The target is a putative Fis-like DNA-binding protein from bacteria.

Target sequence: MTAESRMLTRDRDIDMPLPSTPDDSGRLCEHVRLAVDQYLRALDGYVANGLYEMVIQEVERPMLEAVLIYCGHNQSKAAQVLGMSRSTLRKKMSQHGLA

Starting binder, a nanobody numbered sequentially along its chain: EVQLVESGGGLVQAGGSLRLSCAASGFTVRDYTMYWYRQAPGKEREWVAAIASTGVTGYADSVKGRFTISRDNSKNTVYLQMNSLKPEDTAVYYCNVYIKGFGRPGRNYWGQGTQVTVSS

The two are predicted to dock like this:
């Protein structure tokens, strides 16, 4: 079984993939880069603080949310899809205001 | 100011139908995941359904096939169509959204709820 380039949530046949191309729209890494670039430009000389955690939290919540919706909010299934323990998932849900 | 106002609850016989509405103001419903929760007396609040900004929907197993979440972006309103109602569906139903700007803490907003009572 071979997997080479594909992805998810948005179109595709795949995706993904994943051959390289100038069009990176739809890739998670590009969305993160654009958001960080916009944030840094808006600082206008102010000192940034806590950017790493801020970006991680921005990505983490929608990922958890999408998986929970997919799983009908069954936390055992969602934890399995996410590759984490149920206790870890509950902790992250609390941190992100996911009820 | 963010506000959520639920309506459409009432008393209905088992097997009946109701449609709940959640009128939102202070944000654009299309841009967020919108949720329905419910809480029966003496029980914890439980998730019922959600509609993501993408239009993807999800349902709790207890309501799947009977309830449908939808939205009307022109009215900035989310709906919960509830069919084949059972006495176990009796609860206060709440609309919910989580709003967070980049670099700012997020906040859950809840409506005041609307009572649904299903008699046997």
């Amino acid at each position: 079984m071979t997997a080479e380039s594909r992805m998810l949530t948005r179109d595709r046949d795949i995706d993904m993939p994943l051959p390289s191309t100038p069009d990176d729209s739809g890739r998670l890494c590009e969305h993160v880069r654009l958001a960080v670039d916009q944030y840094l430009r808006a600082l206008d000389g102010y000192v940034a603080n806590g950017l790493y955690e801020m970006v991680i939290q921005e990505v983490e919540r929608p990922m958890l949310e999408a998986v929970l919706i997919y799983c009908g909010h069954n936390q055992s299934k969602a934890a399995q899809v996410l590759g984490m323990s149920r206790s870890t998932l509950r902790k992250k849900m609390s941190q992100h205001g996911l009820a | 100011e963010v506000q959520l106002v639920e309506s459409g609850g009432g008393l209905v016989q088992a097997g009946g139908s109701l449609r709940l509405s959640c009128a939102a103001s202070g944000f654009t419903v299309r841009d967020y995941t919108m949720y329905w929760y419910r809480q029966a007396p003496g029980k914890e609040r439980e998730w019922v359904a959600a509609i993501a900004s993408t239009g993807v929907t999800g349902y709790a197993d207890s309501v799947k096939g009977r309830f449908t979440i939808s939205r009307d972006n022109s009215k900035n309103t989310v709906y919960l169509q509830m069919n084949s109602l059972k006495p176990e569906d009796t609860a206060v139903y709440y609309c919910n959204v989580y709003i967070k700007g980049f670099g700012r803490p997020g906040r859950n907003y809840w409506g005041q709820g609307t009572q649904v009572t299903v008699s046997s």

All structures and binding effects here are computed predictions, and none has been measured.

## Mutant 1

Q: The binder gets histidine in place of Val56 and leucine in place of Gly58, two CDR2 residues that graze the target's Ile69. Is this predicted to hurt or help binding?

A: It hurts badly in the prediction, and the starting design remains the parent. The mutant has no reliable bound pose. Added bulk may crowd the target's helix, but neither substitution can be singled out.

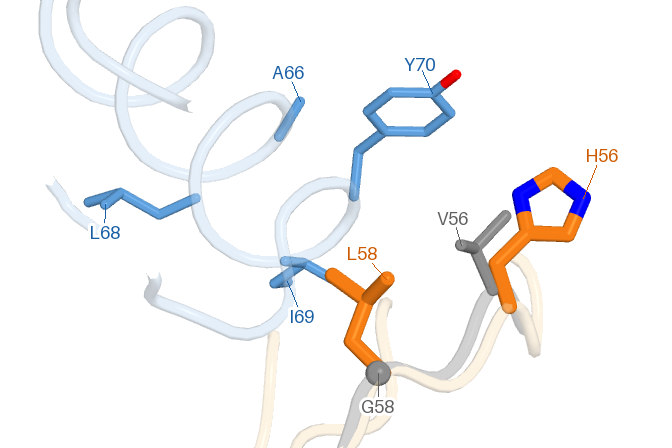
His56 and Leu58 are laid onto the parent's pose near the target's Leu68, Ile69 and Tyr70, with old side chains gray, new ones orange and target residues blue. Throughout, dashed lines are the polar contacts of just the one model drawn; the text goes by what most predictions agree on, which may be fewer bonds.

## Mutant 2

Q: Is predicted binding lower or higher with tyrosine in place of the binder's Gly58, which lightly touches the target's Ile69?

A: Much lower, so the parent stays. No dependable complex emerges. Glycine has no side chain, and there may be no room for one here.

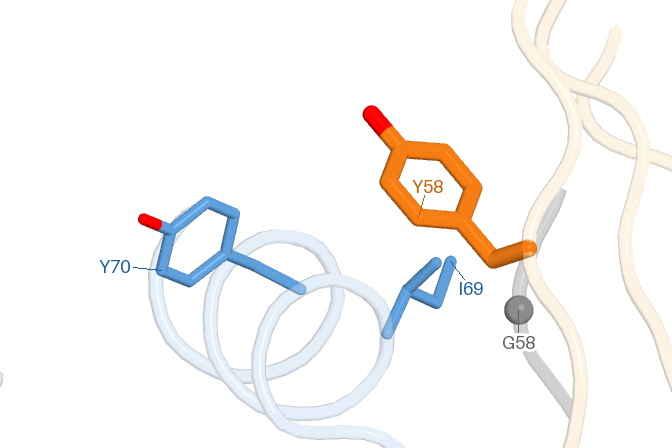
Tyrosine in place of Gly58 is shown with the target's Ile69 and Tyr70.

## Mutant 3

Q: Leucine alone goes in place of the binder's Gly58, at the edge of the target's Ile69. Is that a predicted gain, loss or neutral change in binding?

A: A large predicted loss, again without a trustworthy pose, and the parent stays. This substitution suffices to account for the first mutant's result, leaving the effect of His56 unknown.

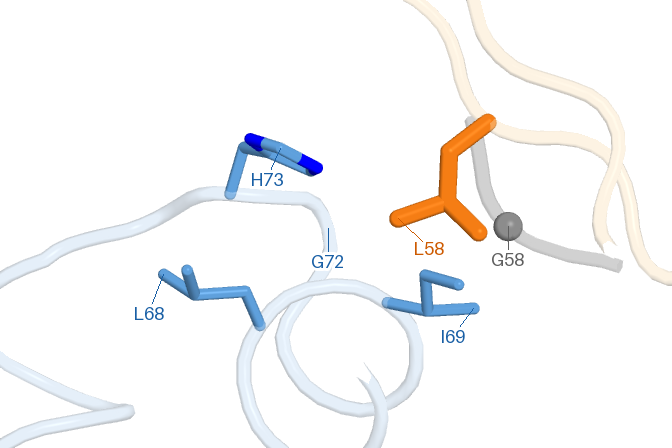
Leucine in place of Gly58 is shown with the target's Leu68, Ile69, Gly72 and His73.

## Mutant 4

Q: The binder's Ala52, in CDR2, brushes the target's Ile69. What does leucine in its place do to predicted affinity?

A: It lowers predicted affinity, and the parent is kept. Leu52 does pack against Ile69, so the contacts do not explain the drop. An added hydrophobic contact need not improve a design.

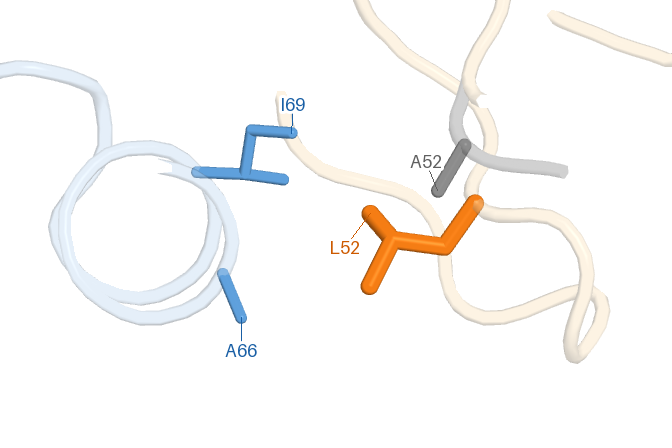
Leucine in place of Ala52 is shown with the target's Ala66 and Ile69.

## Mutant 5

Q: The binder's Tyr59, in CDR2, skims the target's Gly72, while its Phe102, in CDR3, lies against Tyr39, Met54, Val55 and Glu58. Does isoleucine in place of each improve or worsen predicted binding?

A: It worsens predicted binding, and the parent stays. Ile59 still skims Gly72, but Ile102 holds no lasting contact. Leaving that largely hydrophobic patch uncovered is the likelier cause, though the substitutions are not separated.

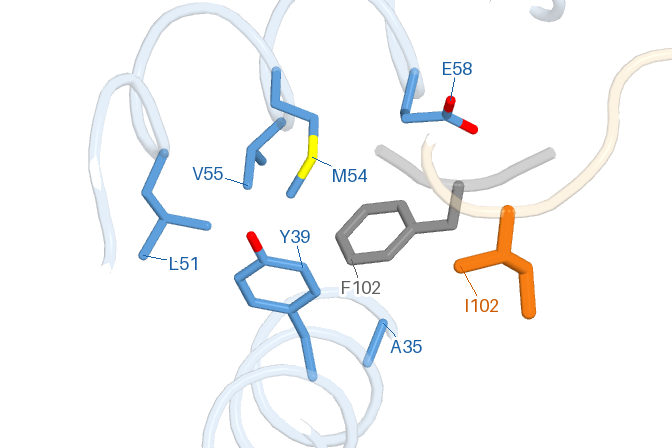
Isoleucine in place of Phe102 is shown with the target's Tyr39, Met54, Val55 and Glu58.

## Mutant 6

Q: The binder gets lysine in place of Tyr35, a CDR1 residue that hydrogen-bonds to and rests on the target's Glu65. It also gets tryptophan in place of Gly103, a CDR3 residue that grazes the target's Met54 and Glu58. In which direction, if any, does predicted binding move?

A: Upward: predicted binding improves, and this mutant becomes the parent. Lys35 lies against Glu65 and forms a salt bridge with it, despite the target's like-charged Arg61 nearby. Trp103 covers the target's Ala35, Tyr39, Met54 and Val55. The binder's Phe102 leaves Met54, and its framework Trp47 gains contact with Ile69. Charge pairing and hydrophobic burial could both contribute.

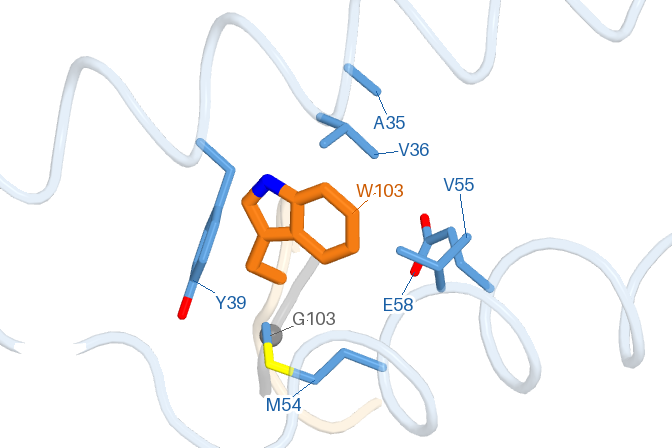
Tryptophan in place of Gly103 is shown with the target's Ala35, Tyr39, Met54 and Val55.

## Mutant 7

Q: The binder's Ala50, in CDR2, sits against the target's Ile69, and its Trp103 covers Ala35, Tyr39, Met54 and Val55. Do asparagine in place of Ala50 and leucine in place of Trp103 hurt or help predicted binding?

A: They hurt greatly in the prediction, giving no reliable pose, so the parent stands. Asparagine brings a polar group to a nonpolar contact, and leucine offers less surface than tryptophan. Either could be responsible.

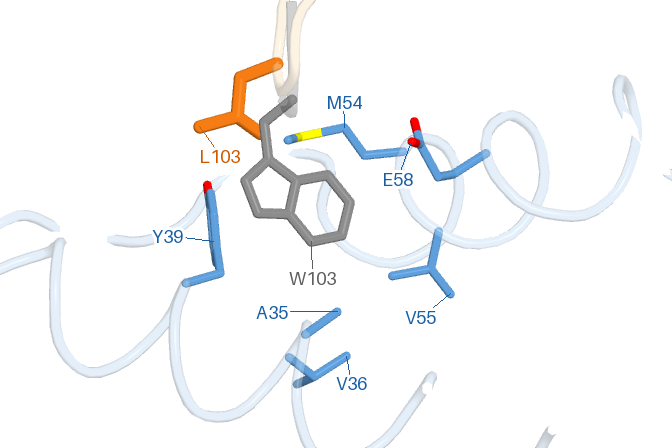
Leucine in place of Trp103 is laid onto the parent's pose near the target's Ala35, Tyr39, Met54 and Val55.

## Mutant 8

Q: The binder's Thr33, in CDR1, touches and hydrogen-bonds to the target's Glu65, and its Tyr98, in CDR3, leans on Arg61. Is predicted binding lower or higher with lysine in place of Thr33 and aspartate in place of Tyr98?

A: Far lower, and the parent stays. Both new charges look complementary, yet no credible complex forms. The fit of one or both original side chains may matter more than charge.

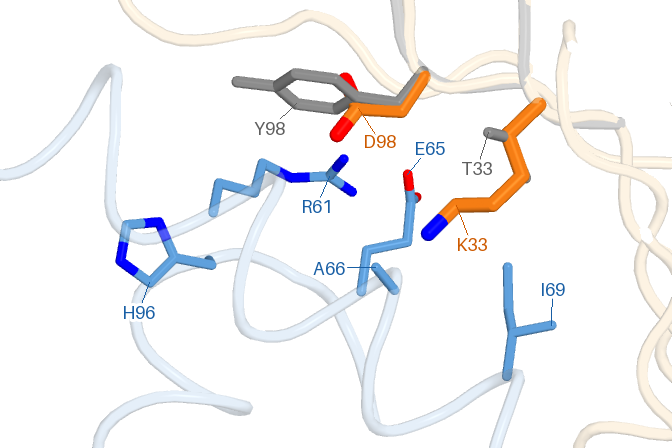
Lys33 and Asp98 are laid onto the parent's pose near the target's Arg61, Glu65 and Ile69.

## Mutant 9

Q: Valine goes in place of the binder's Gly58, which just reaches the target's Ile69. Is the predicted effect on binding a gain, a loss or neutral?

A: A large predicted loss with no dependable pose, and the parent is unchanged. Valine behaves like leucine and tyrosine, suggesting that the site needs glycine's small size or backbone freedom.

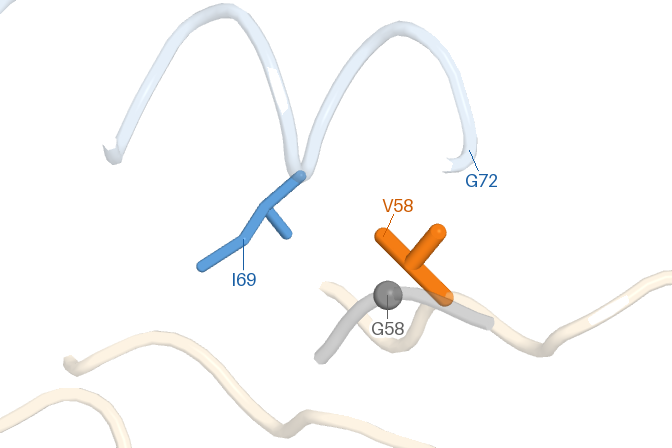
Valine in place of Gly58 is shown with the target's Ile69 and Gly72.

## Mutant 10

Q: The binder's Lys35 forms a salt bridge with the target's Glu65, close to Arg61. What does tyrosine back in its place do to predicted affinity?

A: It lowers predicted affinity, so Lys35 is kept. Tyr35 hydrogen-bonds to and rests on Glu65. The binder's Trp47 loses Ile69, while its Trp103 gains packing and a backbone hydrogen bond with Glu58. This reversal shows that lysine makes its own contribution, probably through the salt bridge.

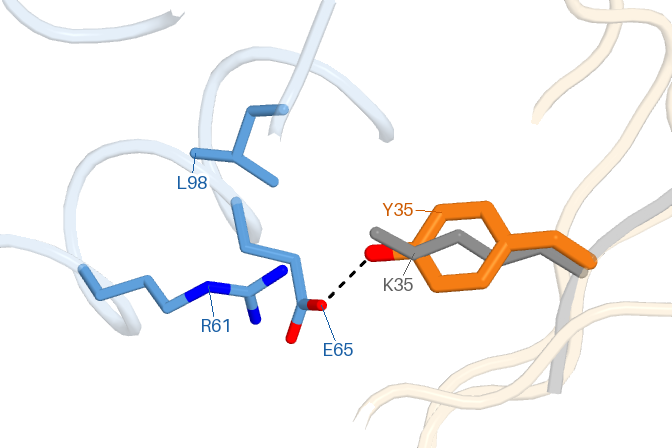
Tyrosine in place of Lys35 is shown with the target's Arg61, Glu65 and Leu98.

## Mutant 11

Q: Does histidine in place of the binder's Tyr59, which skims the target's Gly72, improve or worsen predicted binding?

A: Neither; the prediction looks neutral, and the parent stays. His59 makes the same faint contact, so this peripheral position seems to accept another ring.

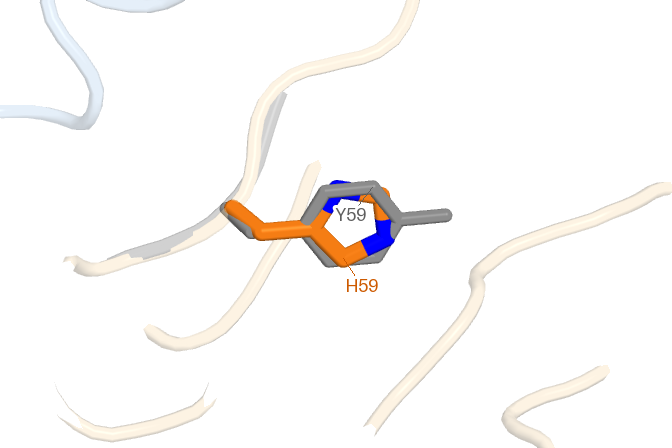
Histidine in place of Tyr59 is shown, with no target residue close enough to draw.

## Mutant 12

Q: The binder's Phe102 now rests on the target's Ala35. With tyrosine in its place, which way, if any, does predicted binding shift?

A: There is no clear predicted shift, and the parent stays. Tyr102 only brushes the target's Ala35, Gln38 and Glu58. With Trp103 covering the hydrophobic patch, packing from position 102 appears dispensable.

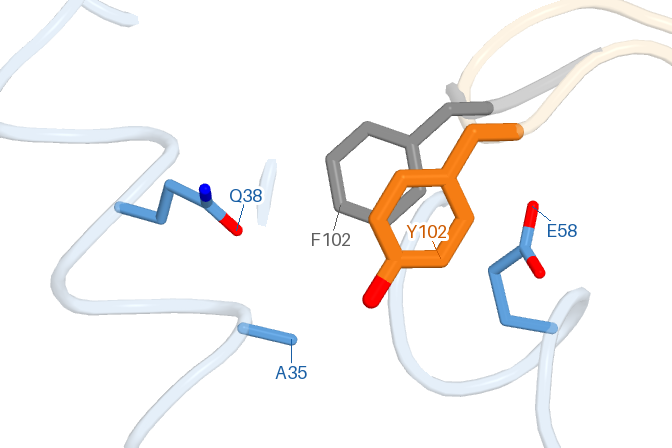
Tyrosine in place of Phe102 is shown with the target's Ala35, Gln38 and Glu58.

## Mutant 13

Q: The binder gets glutamine in place of Thr33, which hydrogen-bonds to the target's Glu65, and alanine in place of Tyr59, which skims Gly72. Is this expected to hurt or help binding?

A: It is expected to hurt severely, and the parent stays. Gln33 lies against Glu65 and Ile69 without the hydrogen bond, while Ala59 still skims Gly72. The binder's Lys100 gains packing on Glu58, but its Lys35 stops packing on Glu65, Trp47 leaves Ile69, and Asn108 loses its hydrogen bond to the target's Gly97 backbone. The longer glutamine may shift the interface, though Ala59 could share the blame.

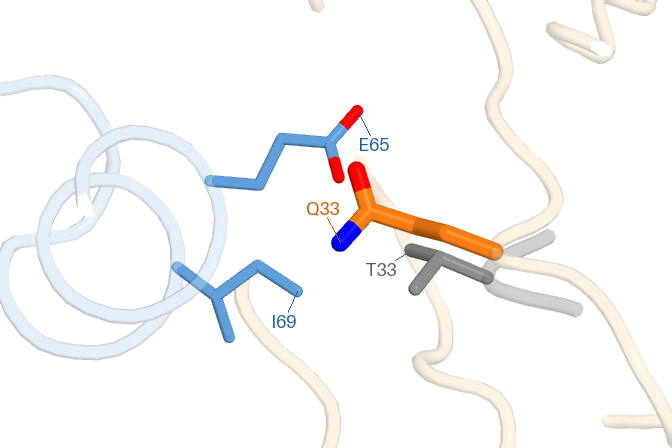
Glutamine in place of Thr33 is shown with the target's Glu65 and Ile69.

## Mutant 14

Q: Isoleucine goes in place of the binder's Thr33, a hydrogen-bond partner of the target's Glu65, and alanine in place of Gly58, which grazes Ile69. Is predicted binding lower or higher?

A: Much lower, with no reliable pose, so the parent stays. Isoleucine lacks threonine's hydroxyl, and even a methyl group may be too much at position 58. Their effects cannot be told apart.

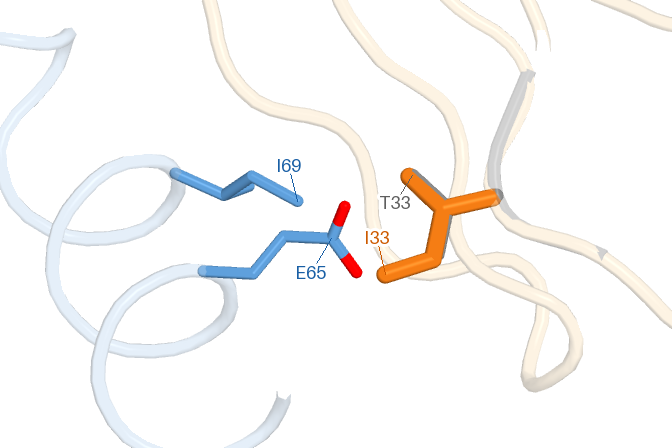
Isoleucine in place of Thr33 is laid onto the parent's pose near the target's Glu65 and Ile69.

## Mutant 15

Q: The binder's Val56 lightly touches the target's Ile69. Is isoleucine in its place a gain, a loss or neutral for predicted binding?

A: Neutral in the prediction, and the parent stays. Ile56 touches Ile69 just as lightly, so the extra carbon apparently adds little.

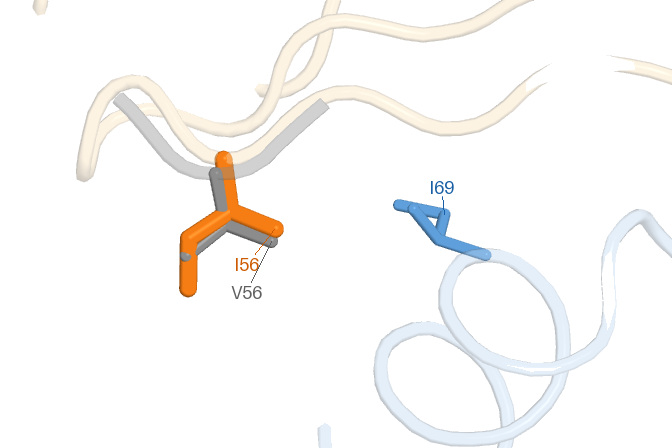
Isoleucine in place of Val56 is shown with the target's Ile69.

## Mutant 16

Q: The binder's Thr57 and Gly58 both brush the target's Ile69. What do phenylalanine in place of Thr57 and tryptophan in place of Gly58 do to predicted affinity?

A: They lower it sharply in the prediction, leaving no trustworthy pose, and the parent stays. Given the earlier substitutions at position 58, Trp58 is the natural suspect, but Phe57 is not tested alone.

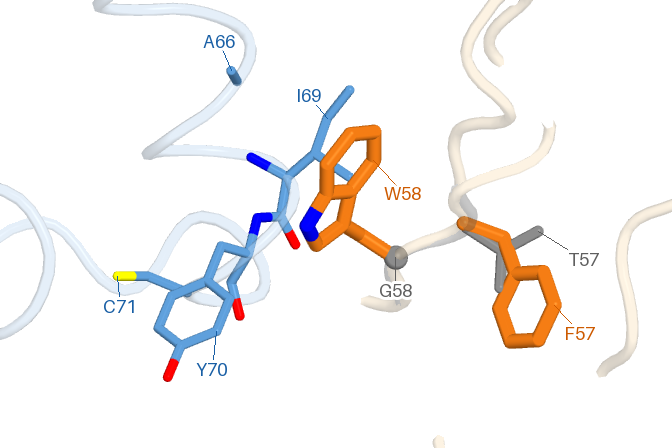
Phe57 and Trp58 are laid onto the parent's pose near the target's Ala66, Ile69 and Tyr70.

## Mutant 17

Q: The binder's Tyr98 leans on the target's Arg61, and its Phe102 on Ala35. Do glutamate in place of Tyr98 and lysine in place of Phe102 improve or worsen predicted binding?

A: They greatly worsen predicted binding, and the parent stays. Glu98 forms a salt bridge with Arg61 but sits near the target's like-charged Glu65, while Lys102 hydrogen-bonds to Gln38. The binder's Trp103 gains packing on Glu58, but its Lys35 stops packing on Glu65 and Asn108 loses its bond to Gly97. Repulsion and the missing tyrosine ring may outweigh the new contacts, although Lys102 could also contribute.

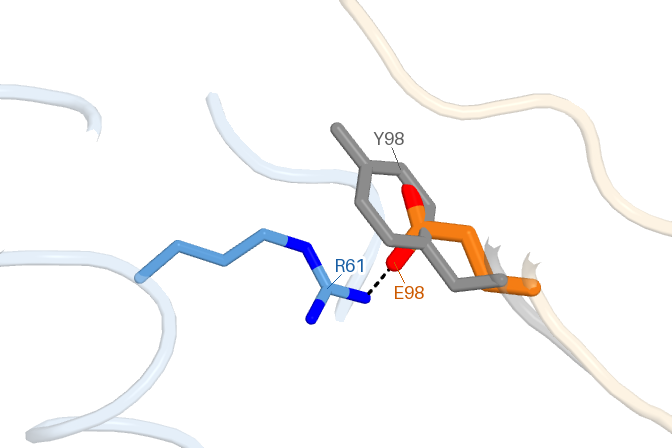
Glutamate in place of Tyr98 is shown with the target's Arg61.

## Mutant 18

Q: Asparagine goes in place of the binder's Phe102, which rests on the target's Ala35. What is the direction of any predicted change in binding?

A: Upward: predicted binding improves, and this mutant becomes the parent. Asn102 only grazes the target's Glu58, but the binder's Trp103 gains packing and a backbone hydrogen bond with that residue. A small polar neighbour may let the tryptophan settle more closely. Those contacts also appear with Tyr35, where predicted binding falls, so they are at most a partial explanation.

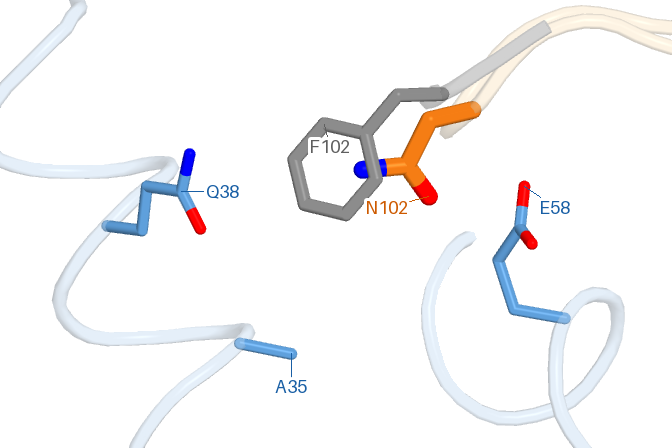
Asparagine in place of Phe102 is shown with the target's Ala35, Gln38 and Glu58.

## What the predictions favor

The best design carries lysine in place of Tyr35, asparagine in place of Phe102 and tryptophan in place of Gly103. It is predicted to bind far better than the starting binder, with moderate confidence in the modelled interface.

Final sequence: EVQLVESGGGLVQAGGSLRLSCAASGFTVRDYTMKWYRQAPGKEREWVAAIASTGVTGYADSVKGRFTISRDNSKNTVYLQMNSLKPEDTAVYYCNVYIKGNWRPGRNYWGQGTQVTVSS

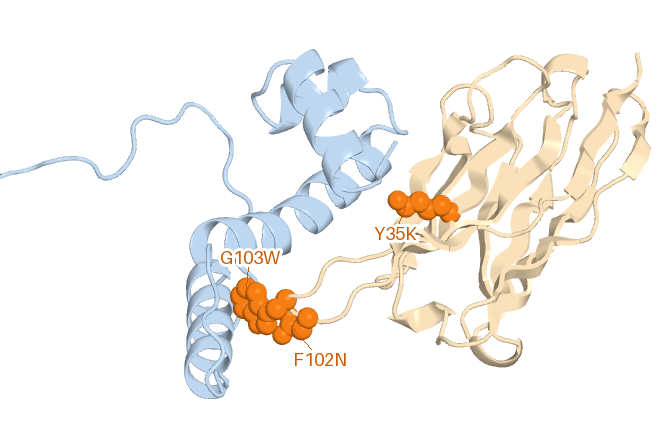
The final complex shows the target in pale blue and the binder in pale orange, with side chains that differ from the start as orange spheres.

The predictions favor a large aromatic side chain over the target's Ala35, Tyr39, Met54 and Val55. The binder's Trp103 supplies it, best accompanied by a small polar residue at 102. The target's acidic residues suit well-placed lysines: the binder's Lys100 pairs with Glu58, and its Lys35 with Glu65, which also takes a hydrogen bond from the short Thr33.

Elsewhere, the binder's Tyr98 lies against Arg61, its small Ala50 against Ile69, and its Trp47 against Ile69, Gly72 and His73, while Asn108 hydrogen-bonds to the Gly97 backbone. The binder's positions 56 and 59 tolerate conservative substitutions.

Above all, the predictions argue against replacing the binder's Gly58. They also disfavor leucine at 52 and, on evidence from paired substitutions only, replacing Thr33 or putting an acid at 98. A new contact appears worthwhile only when the surrounding fit survives.